Engineer: The target is TPD1 protein homolog 1 from Arabidopsis thaliana.

Target sequence: NDFEGSNDRRSIALKARSFVSINENRTALSRKLLLSPDIGDGTNRIGQDCSKDDIVLFQGSTNPLPSGVPSYTVEIFNSCVSDCNIAEIHVSCGWFSSVRLVNPRVFRRLDYDDCLVNDGQPLGPGQSLSFQYANSFSYPLSVASVSCF

Starting binder: SLEEALQKFKALKGEMPKTVESLERFIKAAEELLEALIESGEPKEDRENFQEDLEFFRAELERRKAQ

Predicted complex (target, then binder):
């Protein structure tokens, strides 16, 4: 639970937010800057450093239901390294349906091609959630919009 | 059978229902799948959840017919 990053070592997270550092660690924050050389735009406000691209969605097959219906696991991860709470995460989900009940507080369809993650509640930096759904095929899920805080 | 219903539903996935007619076929396949889920003894909560999905599809069909 306590490794070098817990405490007031929150200054570690603060340091990691600077571009380029020695990088022992700032790599996480610097990684985004390094991969996106728009450093010249370093005057952005906090909200502009956060976007839907910070929410990473993974999906893969998992064991079928006992009855044989294919099943899939989905993980949704906030890849921000610090101070970026992301809420109101909407996912493009087509005609999402599931033979297995998915906890609606975790993931539910609001309308065609619009599904809501975490009941609209924020995911903090580094937090993730997951769910499983079942159908004879998987849906191409992608993040459509978010709200940064 | 459940396998047959799953296969029919899967065959329609590659064509997102773009017309009233294709949505009608999609809904028919979903109805058959629900019947198969009931016959196979799937958990009640899962069957009821899929029933709600089916009602959502039916409501969308009615919206398209009204346009």
């Amino acid at each position: 639970n306590d490794f070098e990053g817990s405490n007031d070592r929150r200054s570690i997270a603060l340091k990691a937010r600077s571009f380029v550092s020695i990088n022992e660690n700032r790599t996480a924050l610097s990684r985004k800057l390094l991969l996106s050389p728009d450093i010249g735009d370093g005057t952005n406000r906090i909200g502009q450093d956060c976007s839907k691209d910070d929410i990473v969605l993974f999906q893969g097959s998992t064991n079928p239901l006992p009855s044989g219906v294919p099943s899939y696991t989905v993980e949704i991860f906030n890849s921000c390294v610090s101070d970026c709470n992301i809420a109101e995460i909407h996912v493009s989900c087509g005609w999402f349906s599931s033979v297995r009940l998915v906890n609606p507080r975790v993931f539910r369809r609001l309308d065609y091609d619009d599904c809501l993650v975490n009941d609209g509640q924020p995911l903090g930096p580094g937090q993730s959630l997951s769910f499983q759904y079942a159908n004879s095929f998987s849906y191409p899920l992608s993040v459509a919009s978010v709200s940064c805080f | 059978s459940l396998e047959e219903a799953l296969q029919k539903f899967k065959a329609l996935k590659g064509e997102m229902p773009k017309t009233v007619e294709s949505l009608e076929r999609f809904i028919k396949a979903a109805e058959e799948l629900l019947e198969a889920l009931i016959e196979s003894g799937e958990p009640k909560e899962d069957r009821e959840n899929f029933q709600e999905d089916l009602e959502f599809f039916r409501a969308e069909l009615e919206r398209r017919k009204a346009q």

Analyst: Every structure and binding effect discussed here is computed, not measured.

Engineer: What does the binder swap p.Glu42Ser do?

Analyst: Predicted binding is about unchanged, so the starting design remains the running best. Loop residue Glu42 hydrogen-bonds to target Ser67, while serine makes no lasting contact, suggesting that this bond is dispensable.

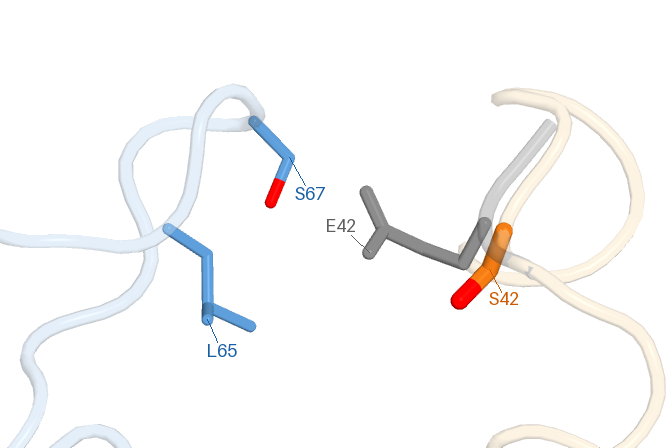
p.Glu42Ser with target Leu65 and Ser67, showing the old side chain in gray, the new in orange and target residues in blue. Dashes in these pictures mark polar contacts in a single prediction; the text follows the consensus of the predictions, so the two can differ.

Engineer: And p.Leu23Val + p.Ser40Ala?

Analyst: This variant is a better predicted binder and becomes the running best. Neither helix 2 position steadily touches the target beforehand. Val23 now rests against target Trp95, while Ala40 makes no regular contact. The new hydrophobic contact may help, but neither swap can be credited alone.

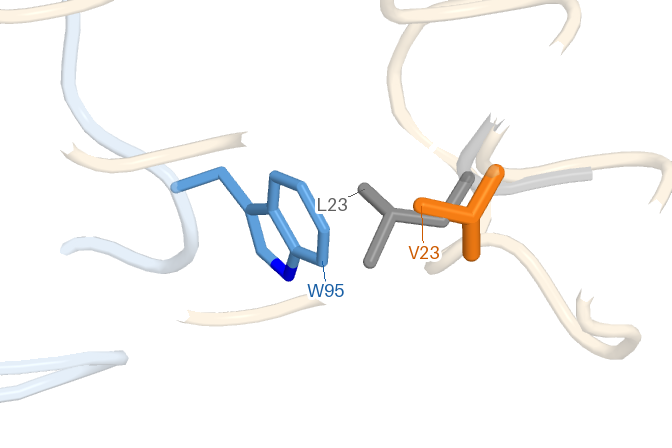
p.Leu23Val with target Trp95.

Engineer: What about p.Glu45Ser + p.Asp53Leu?

Analyst: The predicted effect is strongly negative, leaving no reliable placement on the target. In helix 3, Glu45 lies against target Leu101, while Asp53 touches target Ser97, hydrogen-bonds to the Ser98 backbone and forms a salt bridge with Arg109. Leucine can make neither polar interaction, a plausible cost, though both swaps may contribute.

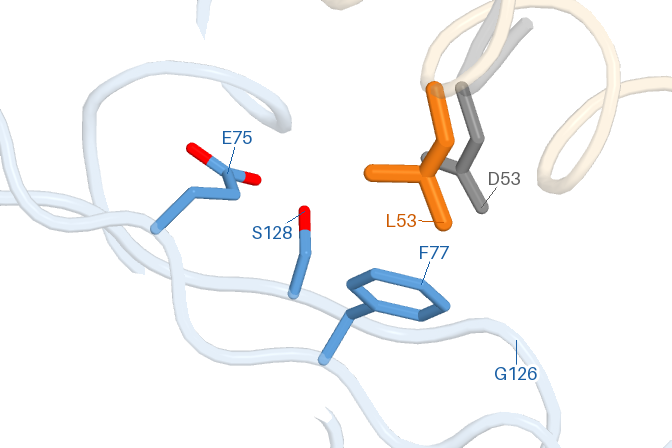
p.Asp53Leu, overlaid in the variant's pose, with target Glu75, Phe77, Gly126 and Ser128.

Engineer: How does p.Leu37Lys + p.Phe56Asp fare?

Analyst: It is far less likely to bind, by the model, and its docking is uncertain. Binder Leu37 covers target Val99, and Phe56 lies against target Arg109, Asp111 and Tyr112. Putting charges in place of these hydrophobic side chains probably disrupts that packing.

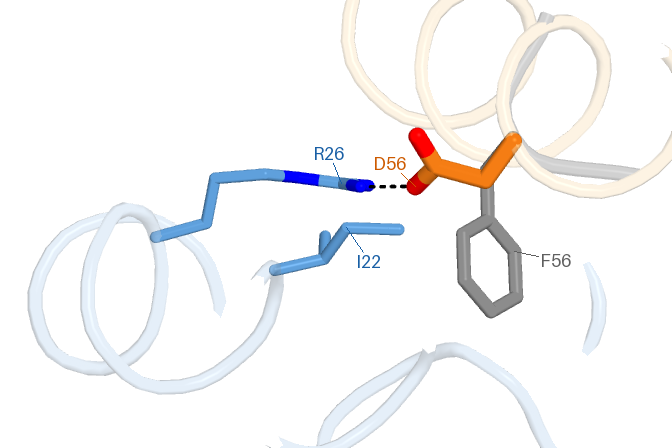
p.Phe56Asp, overlaid in the variant's pose, with target Ile22 and Arg26.

Engineer: And p.Lys13Trp + p.Phe57Leu?

Analyst: That is a much poorer predicted binder, with no convincing bound arrangement. Lys13 touches target Phe137, and Phe57 meets target Trp95 and Ser97. Tryptophan might crowd the first site, or leucine might underfill the second.

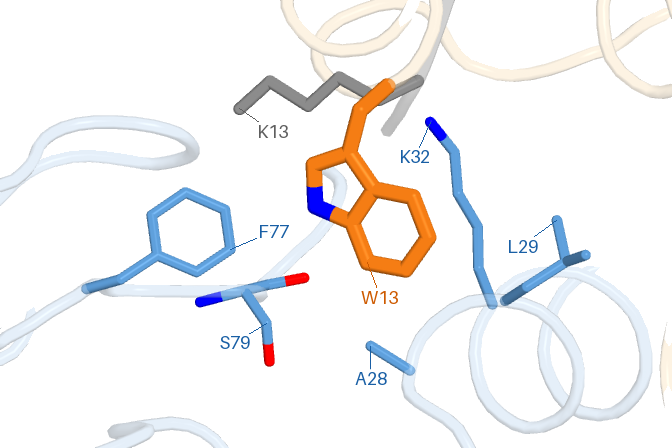
p.Lys13Trp, overlaid in the variant's pose, with target Ala28, Leu29, Lys32, Phe77 and Ser79.

Engineer: What happens with p.Glu42Val?

Analyst: It has a large negative predicted effect. The hydrogen bond to target Ser67 gives way to a glancing contact, and binder Lys10 loses its packing against target Ser136 and Phe137. Since serine is tolerated without that bond, the trouble may be a nonpolar, beta-branched side chain in this loop.

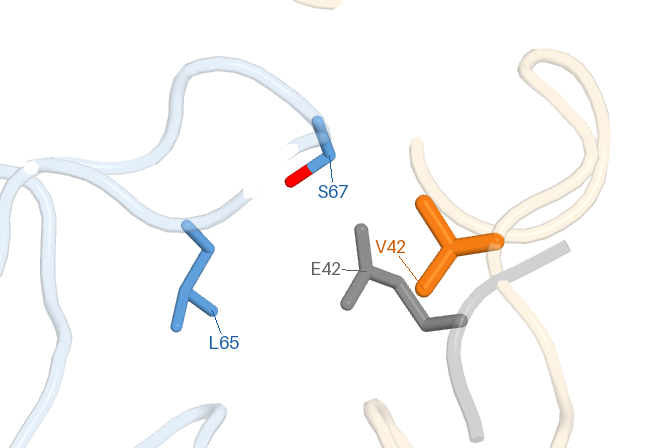
p.Glu42Val with target Leu65 and Ser67.

Engineer: What does p.Ile27Val do?

Analyst: It gives a slightly better predicted binder, the new running best. Neither side chain at this helix 2 position steadily touches the target, and binder Arg64 loses its contact with target Trp95. The contacts do not explain the gain.

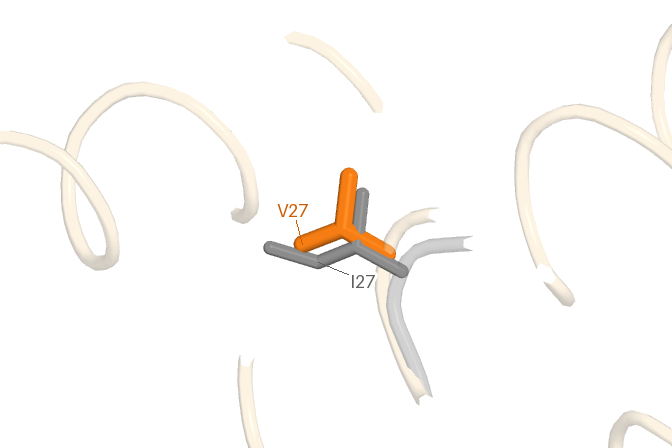
p.Ile27Val, with no target residue near enough to draw.

Engineer: How about p.Pro17Leu + p.Phe50His?

Analyst: By the model, binding becomes much less likely, and no dependable pose emerges. Loop residue Pro17 only grazes target Trp95, and Phe50 brushes target Ser97, Ser98 and Val99. Such light contacts explain little; proline's rigidity or phenylalanine's hydrophobic bulk may instead support the binder's shape.

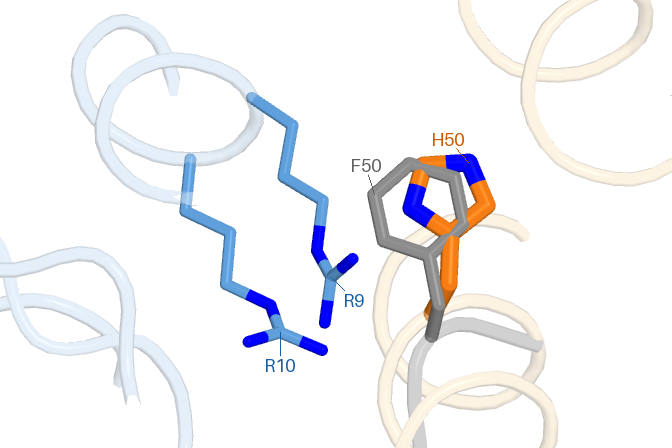
p.Phe50His, overlaid in the variant's pose, with target Arg9 and Arg10.

Engineer: And p.Phe26Leu?

Analyst: The predicted effect is roughly neutral, so the swap is not kept. Unlike Phe26, leucine steadily touches target Trp95. Binder Phe9 also gains contact with that ring while Glu60 loses it, perhaps an even trade.

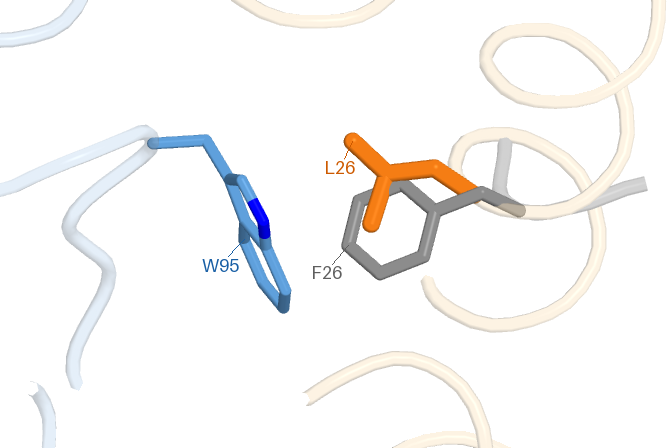
p.Phe26Leu with target Trp95.

Engineer: What comes of p.Gln51Glu + p.Ala59Lys?

Analyst: The variant is a poorer predicted binder. Neither helix 3 position has a lasting target contact before or after. Elsewhere some contacts appear, while binder Phe56 loses target Tyr112. The new charges may act indirectly, but the cause is unclear.

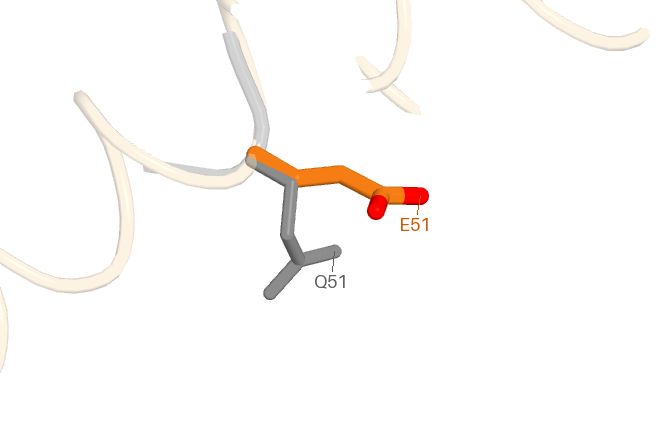
p.Gln51Glu, with no target residue near enough to draw.

Engineer: What about p.Asp46Leu?

Analyst: The predicted effect is sharply negative. Leucine still lies against target Arg100 but loses aspartate's hydrogen bond to the target Leu101 backbone. That backbone probably needs a polar partner here, and a new bond from binder Asn49 to the target Arg100 backbone does not compensate.

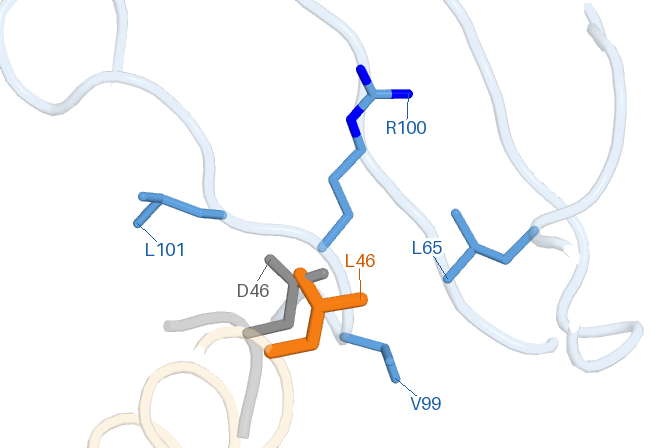
p.Asp46Leu with target Leu65, Val99, Arg100 and Leu101.

Engineer: And p.Lys13Val?

Analyst: This variant is more likely to bind, by the model, and becomes the running best. Lys13 in helix 1 touches only target Phe137, whereas valine meets Trp95, Phe137 and Tyr139. The backbone of binder Pro17 also gains a hydrogen bond to target Trp95. A compact nonpolar side chain seems to suit this aromatic cluster better than a long, charged one.

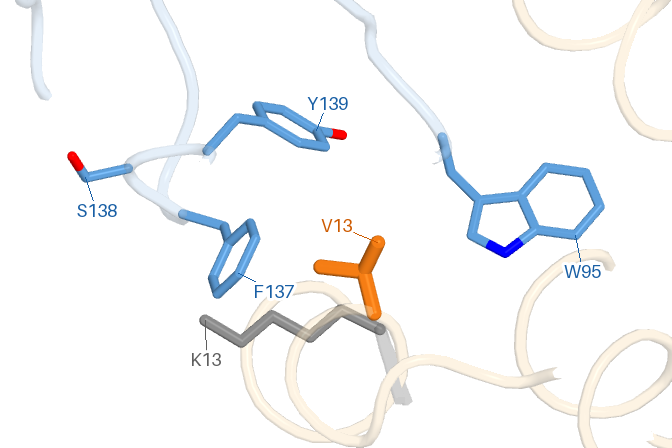
p.Lys13Val with target Trp95, Phe137, Ser138 and Tyr139.

Engineer: How does p.Glu42Leu + p.Asn49Phe fare?

Analyst: It is a far poorer predicted binder and cannot be placed with confidence. Glu42 hydrogen-bonds to target Ser67, while Asn49 bonds to the target Ser98 backbone and touches Leu101. Neither replacement side chain can make those bonds, and either swap could be responsible.

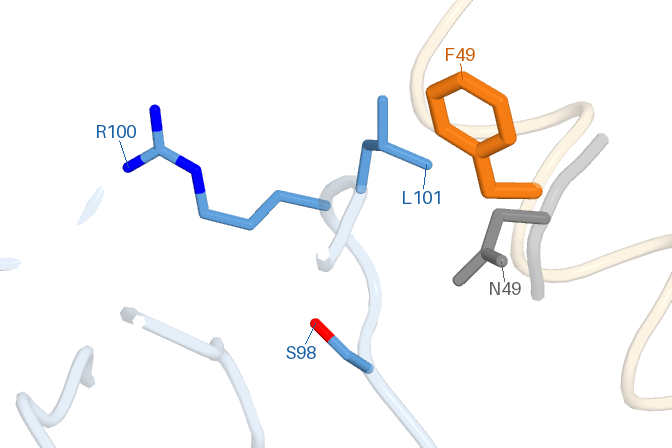
p.Asn49Phe with target Ser98, Arg100 and Leu101.

Engineer: What happens with p.Val13Pro + p.Gly14Lys?

Analyst: Binding is much less likely in the model, and the pose shifts. Proline gives up valine's packing among the aromatic rings, only skimming target Ser136 and Phe137. Where Gly14 grazes target Phe137, lysine bonds to the Ser136 backbone, but binder Leu6 loses its own bond to that serine. Proline may be distorting helix 1.

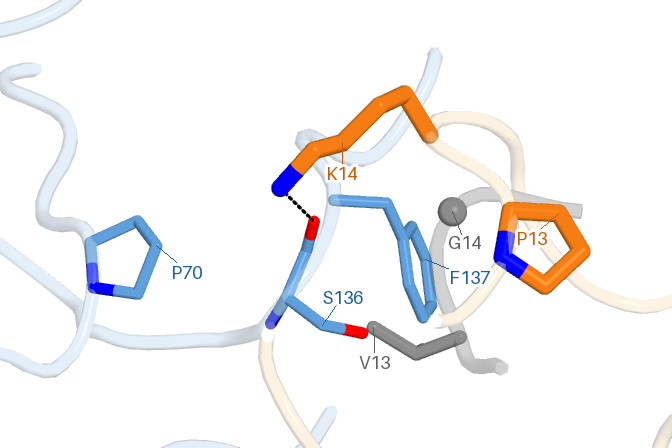
p.Val13Pro + p.Gly14Lys, overlaid in the variant's pose, with target Pro70, Ser136 and Phe137.

Engineer: And p.Phe26Leu on the present running best?

Analyst: Predicted binding again hardly changes, and Phe26 stays. By now phenylalanine also touches target Trp95, as leucine does, so either hydrophobic side chain appears adequate.

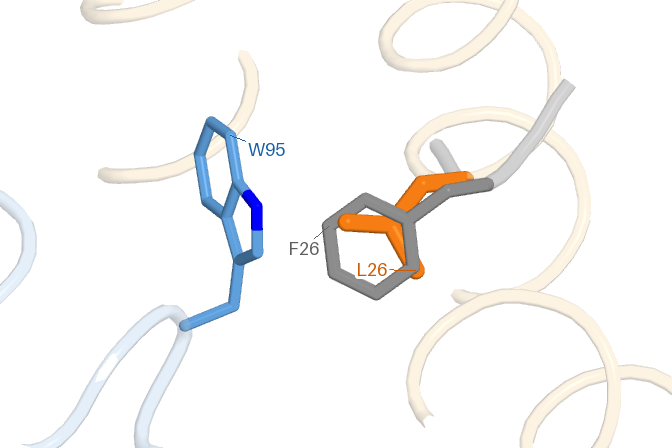
p.Phe26Leu with target Trp95.

Engineer: What does p.Phe9Tyr do?

Analyst: Its predicted effect is strongly negative. Tyrosine keeps the contact with target Asn135, adds Phe137 and hydrogen-bonds to Ser97. However, binder Val13 loses target Tyr139, and Pro17 loses both its bond and its packing with target Trp95. Accommodating the hydroxyl may cost more nearby than the new bond returns.

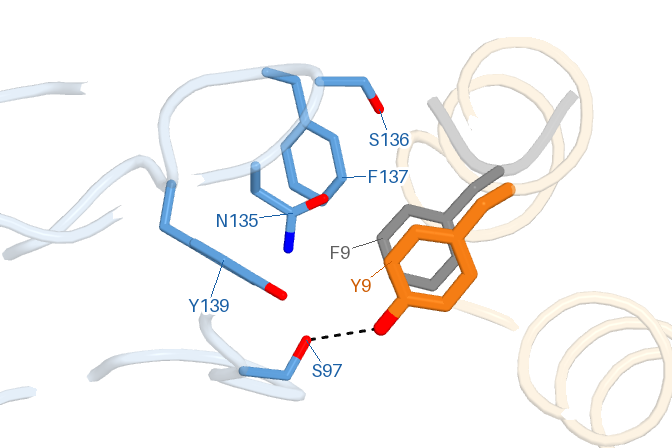
p.Phe9Tyr with target Ser97, Asn135, Ser136, Phe137 and Tyr139.

Engineer: How about p.Glu42Leu + p.Asp53Gln?

Analyst: This is a much poorer predicted binder, with no trustworthy pose. Leucine cannot hydrogen-bond to target Ser67. Glutamine lacks Asp53's charge for target Arg109 and may be too long for the Ser98 backbone bond. The two effects cannot be separated.

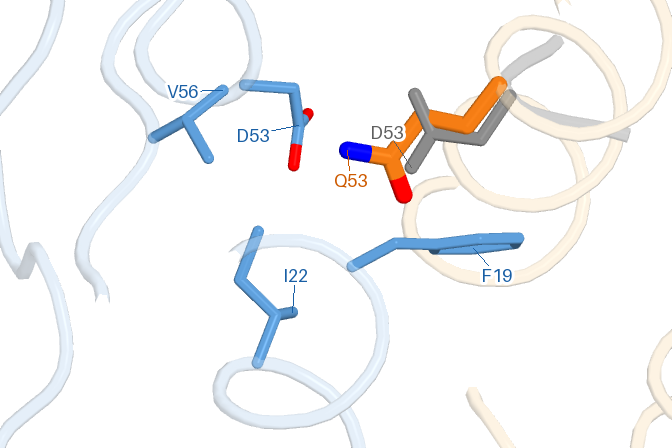
p.Asp53Gln, overlaid in the variant's pose, with target Phe19, Ile22, Asp53 and Val56.

Engineer: And p.Phe56Ile?

Analyst: The predicted effect is probably negative, so Phe56 stays. Isoleucine retains target Arg109, Asp111 and Tyr112 but misses Trp95, and binder Pro17 loses its bond to that tryptophan. The larger, flat ring may span this patch better.

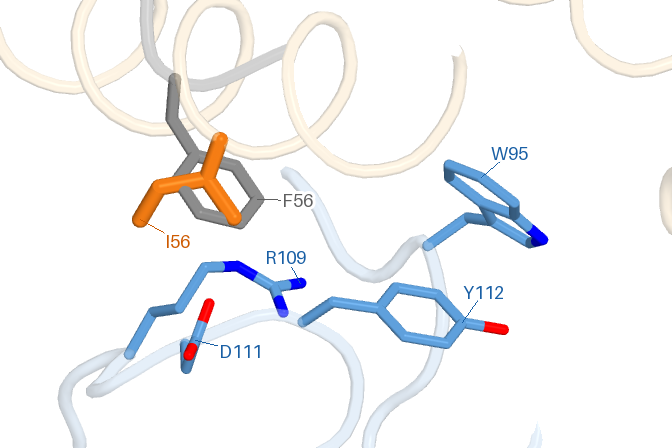
p.Phe56Ile with target Trp95, Arg109, Asp111 and Tyr112.

Engineer: Which design is best overall?

Analyst: The one carrying p.Lys13Val + p.Leu23Val + p.Ile27Val + p.Ser40Ala, a far better predicted binder than the start, with a confidently modelled interface.

Final binder: SLEEALQKFKALVGEMPKTVESVERFVKAAEELLEALIEAGEPKEDRENFQEDLEFFRAELERRKAQ

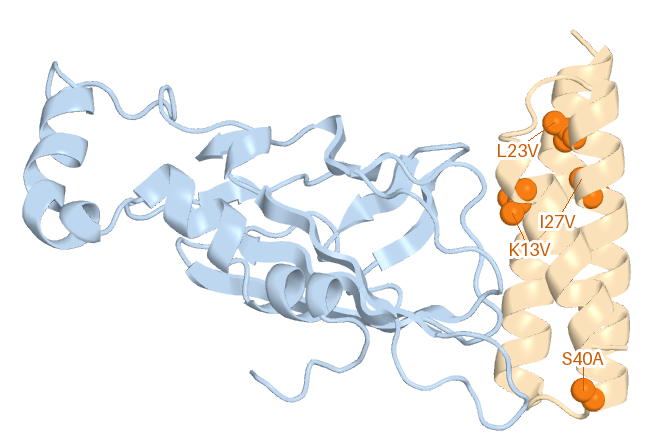
The final complex, with the target pale blue, the binder pale orange and side chains that differ from the start as orange spheres.

Engineer: What does this target want from a binder?

Analyst: The predictions favor hydrophobic cover for target Trp95, Phe137 and Tyr139. A compact valine at binder position 13 reaches all of them, while binder Pro17, Val23, Phe57 and either phenylalanine or leucine at 26 surround the tryptophan. Phenylalanine is preferred to tyrosine at 9, and probably to isoleucine at 56.

They also favor short polar side chains along helix 3: Asp46 for the target Leu101 backbone, Asn49 and Asp53 for the target Ser98 backbone, and Asp53's charge for target Arg109. The evidence is clearest for Asp46, the only one swapped alone. Binder position 42 accepts glutamate or serine.

The predictions argue against nonpolar replacements at binder positions 42 and 46. Less certainly, because those swaps come in pairs, they also disfavor nonpolar residues at 49 and 53, charges at 37 and 56, and proline or tryptophan at 13.